# Minibinder design against endoribonuclease YbeY

The target is endoribonuclease YbeY from an Actinomycetes bacterium.

Target sequence: MTIEITNKSGELVPTESVRDLLQNSLVELKLNPECEVNLVFVDIEEMTELHIKWMDEGGPTDVLSFPMDMPAAENEAVTLGDIVIAPVVAAQQAVSAGHSIDHEIFILAAHGLLHILGYDHATADEEKVMFALQEDLVEKYQESA

Starting binder: RRSLREVLEALAEWAERNGAREEARLIREGRFSLADLEALRDRFPDDEEFRELAKELVRARNR

Predicted complex (target, then binder):
Amino acid sequence: MTIEITNKSGELVPTESVRDLLQNSLVELKLNPECEVNLVFVDIEEMTELHIKWMDEGGPTDVLSFPMDMPAAENEAVTLGDIVIAPVVAAQQAVSAGHSIDHEIFILAAHGLLHILGYDHATADEEKVMFALQEDLVEKYQESA
Amino acid sequence: RRSLREVLEALAEWAERNGAREEARLIREGRFSLADLEALRDRFPDDEEFRELAKELVRARNR
Repeated sequence: MTIEITNKSGELVPTESVRDLLQNSLVELKLNPECEVNLVFVDIEEMTELHIKWMDEGGPTDVLSFPMDMPAAENEAVTLGDIVIAPVVAAQQAVSAGHSIDHEIFILAAHGLLHILGYDHATADEEKVMFALQEDLVEKYQESA
Repeated sequence: RRSLREVLEALAEWAERNGAREEARLIREGRFSLADLEALRDRFPDDEEFRELAKELVRARNR
């Protein structure tokens, strides 16, 4: 298994669907399918701790991304990085956005994956590219499901 | 700014100097994870060089 998912949040989360989304996304992005991605669902307290510890920012957030490597050659398999999601925060955002909690979690997982791959949204052009790709990955997964 | 690979090598060198040889090996083999980074933070909570390298890693670009 190249997608490792751990749920430490105490919430019900769509683990198998998220695994499938991330696996499909690696194929769509033309990455070696043997690369590893770790994803952890955490509660609000652990997310707040990680947010302060690694980003020097207070309060919980919905997703944090930790890039750890990129393959130097097309067939090299490495641990790309870690994604951390707070499903309680995702649930709050899903209500505000008017869609399901599962859909919000898919968006955050795709967002986290693109961040560990080096996509950013610091400029309007970067934001447009990243969010368009994020949306595409989720839509393609949902159409194939 | 340093590339992700340059930061990882600096972290591996730091790890070797500080007796964390398994972590240096994991970094160089492309098997280093957040769990490993957190374990190093717990072992060396006041190491300034580690803190700077870890910040660089967490914010590094993939190029």

All structures are computed, and each effect on binding is a prediction drawn from how a model rates the interface, not a measurement.

## 1. Leu34Lys

Binder Leu34, in helix 3, rests against target Phe66 and Asp82 and hydrogen-bonds to Asp82 through its backbone. With lysine here, predicted affinity is higher, and the variant becomes the template.

Lysine keeps both neighbours but loses the hydrogen bond. The binder shifts, and its Arg51 gains a salt bridge to target Asp56. A positive charge may suit the vicinity of Asp82, although no salt bridge forms there and the new position could matter as much.

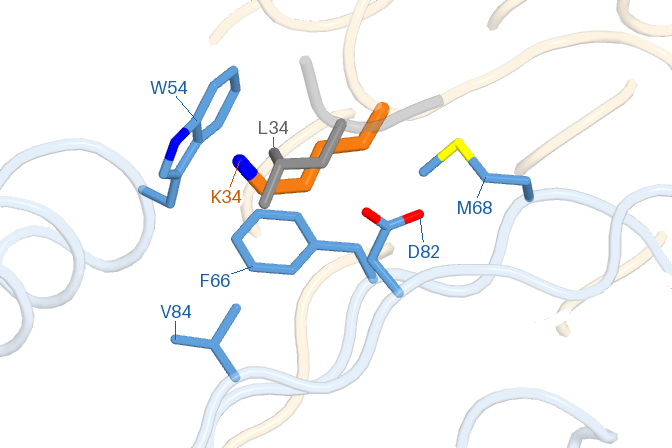
Leu34Lys near target Phe66 and Asp82, with the old side chain gray, the new one orange and target residues blue. These views use one predicted model apiece and draw its polar contacts as dashes; the text follows the consensus of the predictions, so the two can differ.

## 2. Gly30Ala

Gly30, in a binder loop, makes backbone hydrogen bonds with target Asp69 and Thr79. The swap to alanine is predicted to be severely damaging, so glycine stays.

The model cannot place this variant reliably. A loop held so close to the target may lack room for a methyl group, or may need glycine's backbone freedom.

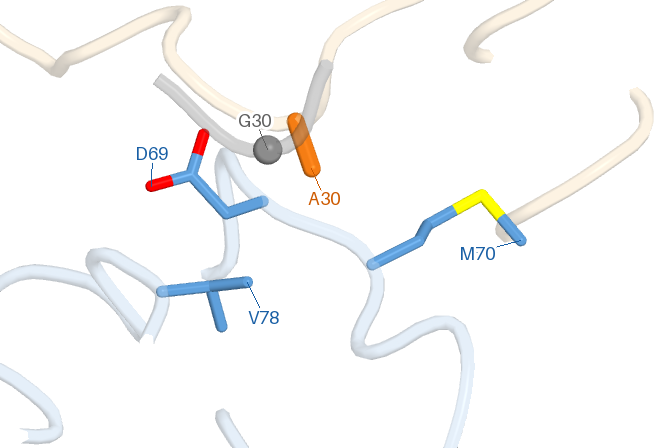
Gly30Ala beside target Asp69, Met70 and Val78.

## 3. Phe32Trp

In the same binder loop, Phe32 lies against target Met68. The modelled interface improves with tryptophan, which joins Lys34 in the template.

Trp32 keeps the contact and adds a hydrogen bond to the Met68 backbone. The likely advantage is the indole ring, which offers both a hydrophobic face and an NH donor. Meanwhile, binder Gly30 lets go of its hydrogen bonds to target Asp69 and Thr79.

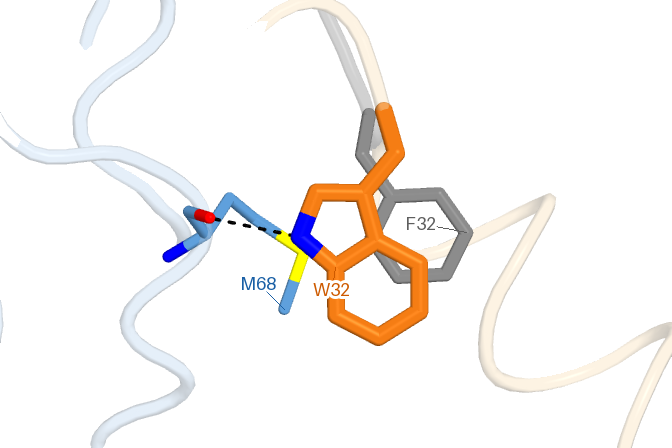
Phe32Trp next to target Met68.

## 4. Arg41Phe

Arg41, in binder helix 3, lies along target Lys53 and Trp54 and hydrogen-bonds to the Lys53 backbone. The phenylalanine variant is far inferior by the score and is dropped.

The ring touches both residues but cannot make the hydrogen bond. Farther away, binder Arg61 loses its bond to target His121, and binder Arg63 leaves target Met55. Hydrophobic contact alone seems a poor substitute for a long, flexible side chain with a polar tip.

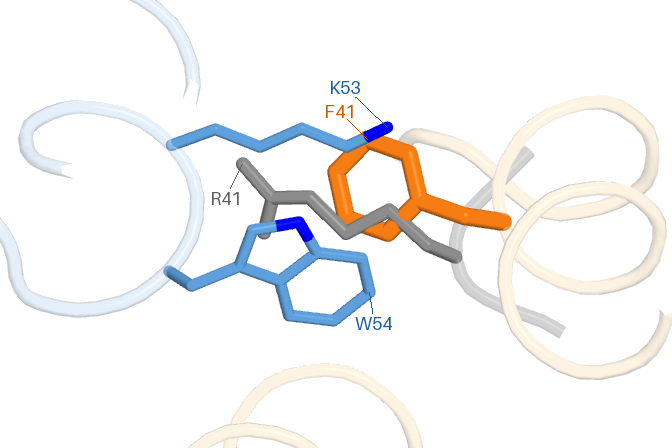
Arg41Phe with target Lys53 and Trp54.

## 5. Ala60Val

Ala60, in the binder's C-terminal loop, touches target Met55. Valine is predicted to be tolerated, with no real gain, and the template keeps alanine.

Val60 meets the same methionine and finds no new partner. Its extra carbons apparently fit without contributing much.

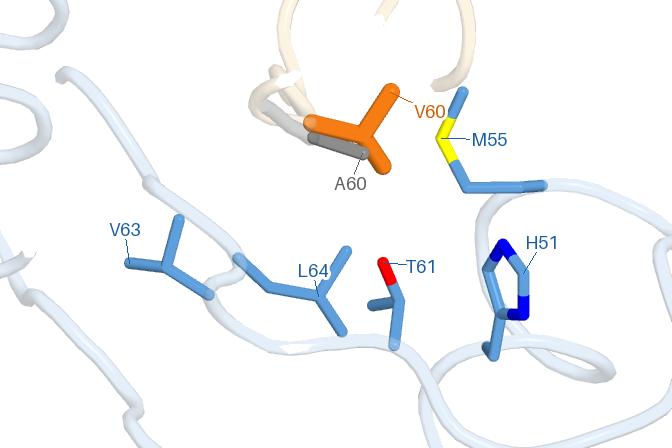
Ala60Val among target His51, Met55, Thr61, Val63 and Leu64.

## 6. Lys55Met

Binder Lys55, in helix 4, contacts target Met55 and Asp56 and forms a salt bridge with the aspartate. Predicted affinity is much lower with methionine in its place, and the swap is discarded.

No dependable binding geometry emerges. Methionine has similar reach but no charge, which suggests that the pairing with Asp56 is important.

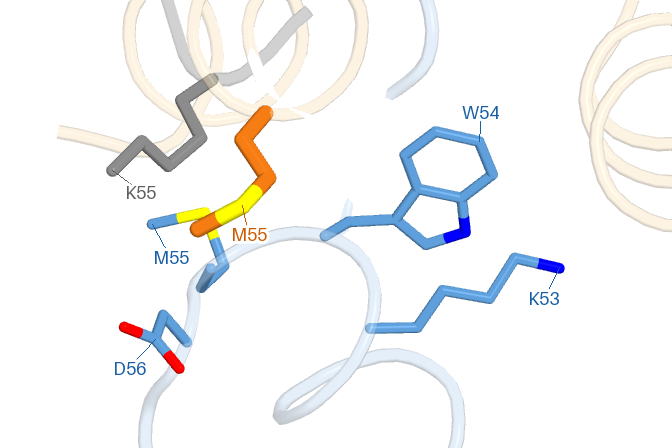
Binder Lys55Met near target Trp54, Met55 and Asp56.

## 7. Glu38Asn

Glu38, in binder helix 3, leans on target Trp54. On swapping it for asparagine, the modelled interface deteriorates sharply, and the template is unchanged.

The variant's position on the target is uncertain. Being shorter, asparagine may cover less of the tryptophan. It also lacks the charge that lets Glu38 pair with target Lys53 in the starting design, and the two effects cannot be separated.

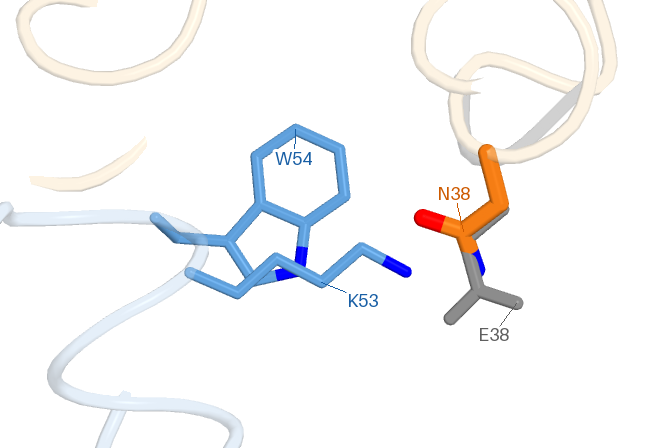
Glu38Asn, laid onto the template's pose, near target Lys53 and Trp54.

## 8. Arg41Ser

Serine replaces the binder arginine that touches target Lys53 and Trp54 and bonds to the Lys53 backbone. The variant is inferior by the score, so Arg41 remains.

Ser41 hydrogen-bonds to Lys53 and still touches Trp54, but the binder moves. Its Arg1 loses a salt bridge to target Asp120, and its Leu4 leaves target Pro67 and Gly118. Polarity may explain why serine fares less badly than phenylalanine, while arginine's length may help keep the binder seated.

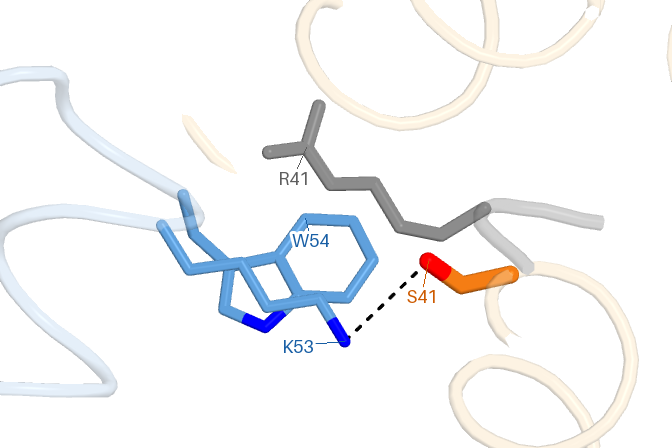
Arg41Ser with target Lys53 and Trp54.

## 9. Gly30Ala

The swap is now made in the template containing Trp32, where binder Gly30 only grazes target Asp69, Val78 and Thr79. Here alanine is predicted to be advantageous, and it is carried forward.

Ala30 settles against Asp69, the backbones of binder Arg31 and Trp32 gain hydrogen bonds to that residue, and binder Leu8 reaches target Met70. Only Phe32Trp separates this variant from variant 2. By releasing the glycine's hydrogen bonds, tryptophan probably leaves a loop arrangement with space for the methyl group.

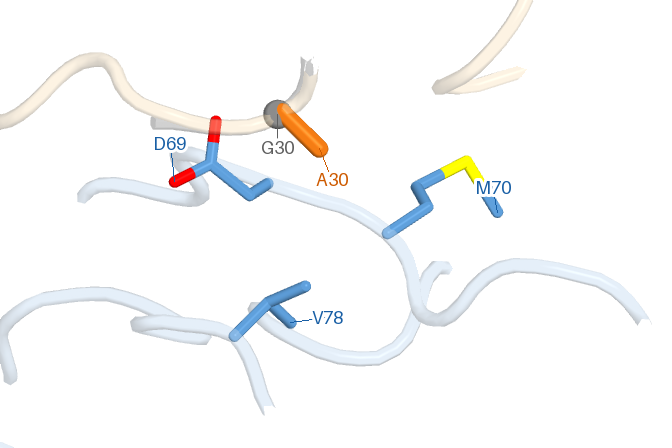
Gly30Ala in the Trp32 template, beside target Asp69, Met70 and Val78.

## 10. Ala60Asp

This swap puts a negative charge where binder Ala60 touches target Met55. Predicted affinity is about the same, and alanine is retained.

Asp60 keeps the methionine contact and hydrogen-bonds to target His51. The new bond may only repay the cost of drawing a carboxylate partly out of water.

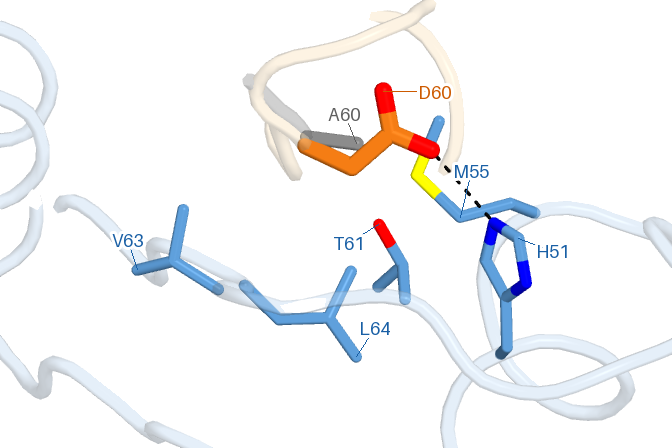
Ala60Asp near target His51 and Met55.

## 11. Lys55Leu

Leucine takes the place of binder Lys55, which touches target Met55 and forms a salt bridge with target Asp56. The swap is predicted to be highly damaging and is not adopted.

As with methionine, the model finds no convincing placement. A straight and a branched hydrophobic side chain give the same result, strengthening the inference that the positive charge matters.

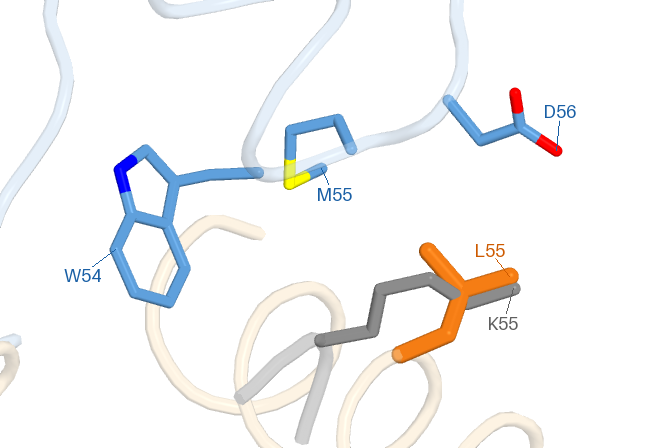
Binder Lys55Leu near target Trp54, Met55 and Asp56.

## 12. Arg51Lys

Arg51, one turn from Lys55 in binder helix 4, also forms a salt bridge with target Asp56. The lysine variant is equivalent by the score, and the template keeps arginine.

Lys51 makes no persistent contact with the target. This bridge therefore looks dispensable, perhaps because Lys55 already supplies Asp56 with a partner.

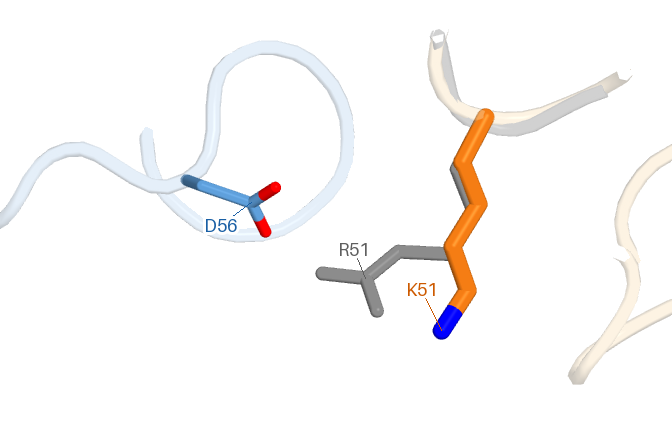
Arg51Lys near target Asp56.

## 13. Leu37Glu

Leu37, in binder helix 3, sits against target Trp54 and Met68. The modelled interface deteriorates badly with glutamate, and the swap is set aside.

The model cannot settle on a bound arrangement. Burying a carboxylate against these largely nonpolar side chains is probably costly, and it also removes leucine's hydrophobic surface.

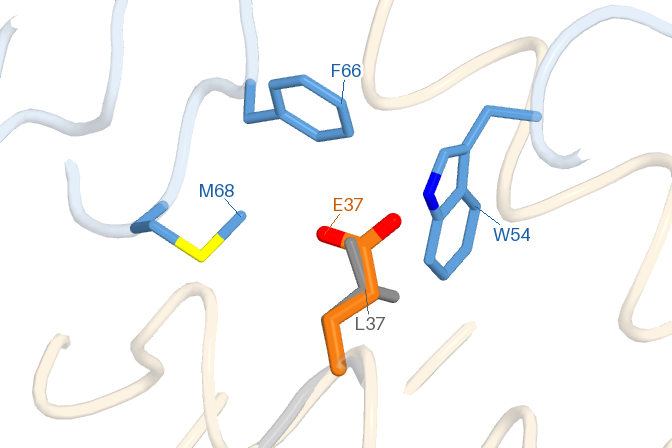
Leu37Glu, laid onto the template's pose, near target Trp54, Phe66 and Met68.

## 14. Ala60Leu

Leucine replaces binder Ala60 at its contact with target Met55. Predicted affinity is far lower, so alanine stays.

The variant has no trustworthy placement, leaving no contacts to explain the drop. Since valine and aspartate are tolerated, the bulkier leucine may simply exceed the available space.

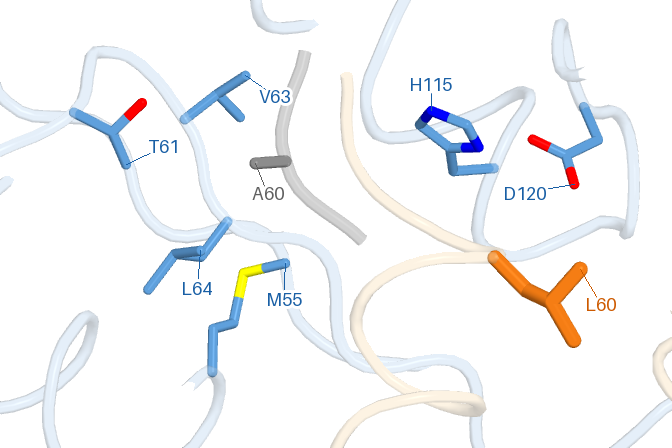
Ala60Leu, laid onto the template's pose, near target Met55, Leu64, His115 and Asp120.

## 15. Leu57Trp

Leu57, in binder helix 4, touches target Pro67. Tryptophan here is greatly inferior by the score and is not kept.

Trp57 reaches target Trp54 and Phe66 as well as Pro67, and hydrogen-bonds to the Pro67 backbone. Binder Asp42 also gains a salt bridge to target Lys53. However, binder Leu4, Leu8 and Ala30 lose contact with target Gly118, Met70 and Asp69, respectively. The large ring may win its local contacts by wedging other parts of the interface apart.

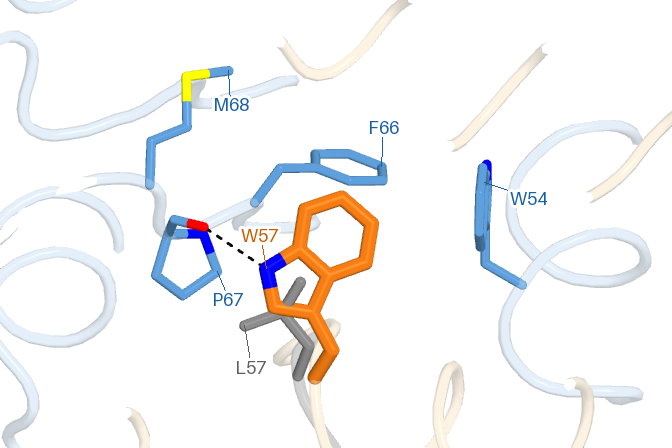
Leu57Trp among target Trp54, Phe66, Pro67 and Met68.

## 16. Leu37Val

Binder Leu37, lying against target Trp54 and Met68, is shortened to valine. This swap is predicted to be strongly damaging, and leucine remains.

Val37 touches both residues, and binder Lys34 now reaches Met68 too, so the contacts do not explain the loss. Valine may fill the space less snugly, and its branching near the backbone is less favorable in a helix.

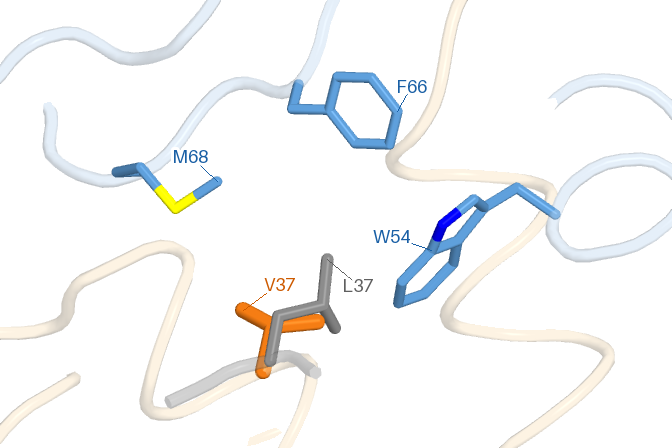
Leu37Val near target Trp54, Phe66 and Met68.

## Final design

The best design is variant 9, which carries Gly30Ala/Phe32Trp/Leu34Lys. Its predicted affinity is far higher than that of the starting binder, and its interface is modelled with confidence.

Final binder: RRSLREVLEALAEWAERNGAREEARLIREARWSKADLEALRDRFPDDEEFRELAKELVRARNR

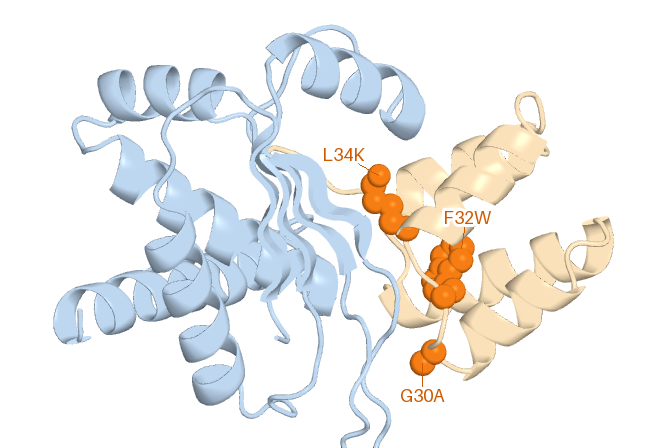
The final complex, with the target pale blue, the binder pale orange and the side chains that differ from the start as orange spheres.

## What the target wants from a binder

The predictions favor well-fitted hydrophobic side chains over target Trp54, Phe66, Pro67 and Met68. Leucine is preferred at binder positions 37 and 57. Tryptophan at 32 both covers Met68 and bonds to its backbone, and with it in place, alanine at 30 helps the loop engage target Asp69. Binder Leu4, Leu8, Ala54 and Val58 extend the nonpolar contact but are untested.

Around this patch, the predictions favor long charged side chains on the binder: Lys34 by target Phe66 and Asp82, Glu38 and Arg41 by target Lys53 and Trp54, and Lys55 paired with target Asp56. Binder position 51 accepts arginine or lysine, and position 60 accepts alanine, valine or aspartate.

The changes to avoid, as modelled, are removing the charge at binder positions 38, 41 or 55, shortening or charging Leu37, and introducing tryptophan at 57 or leucine at 60. Extra local contacts are not enough when they come at the expense of the fit elsewhere.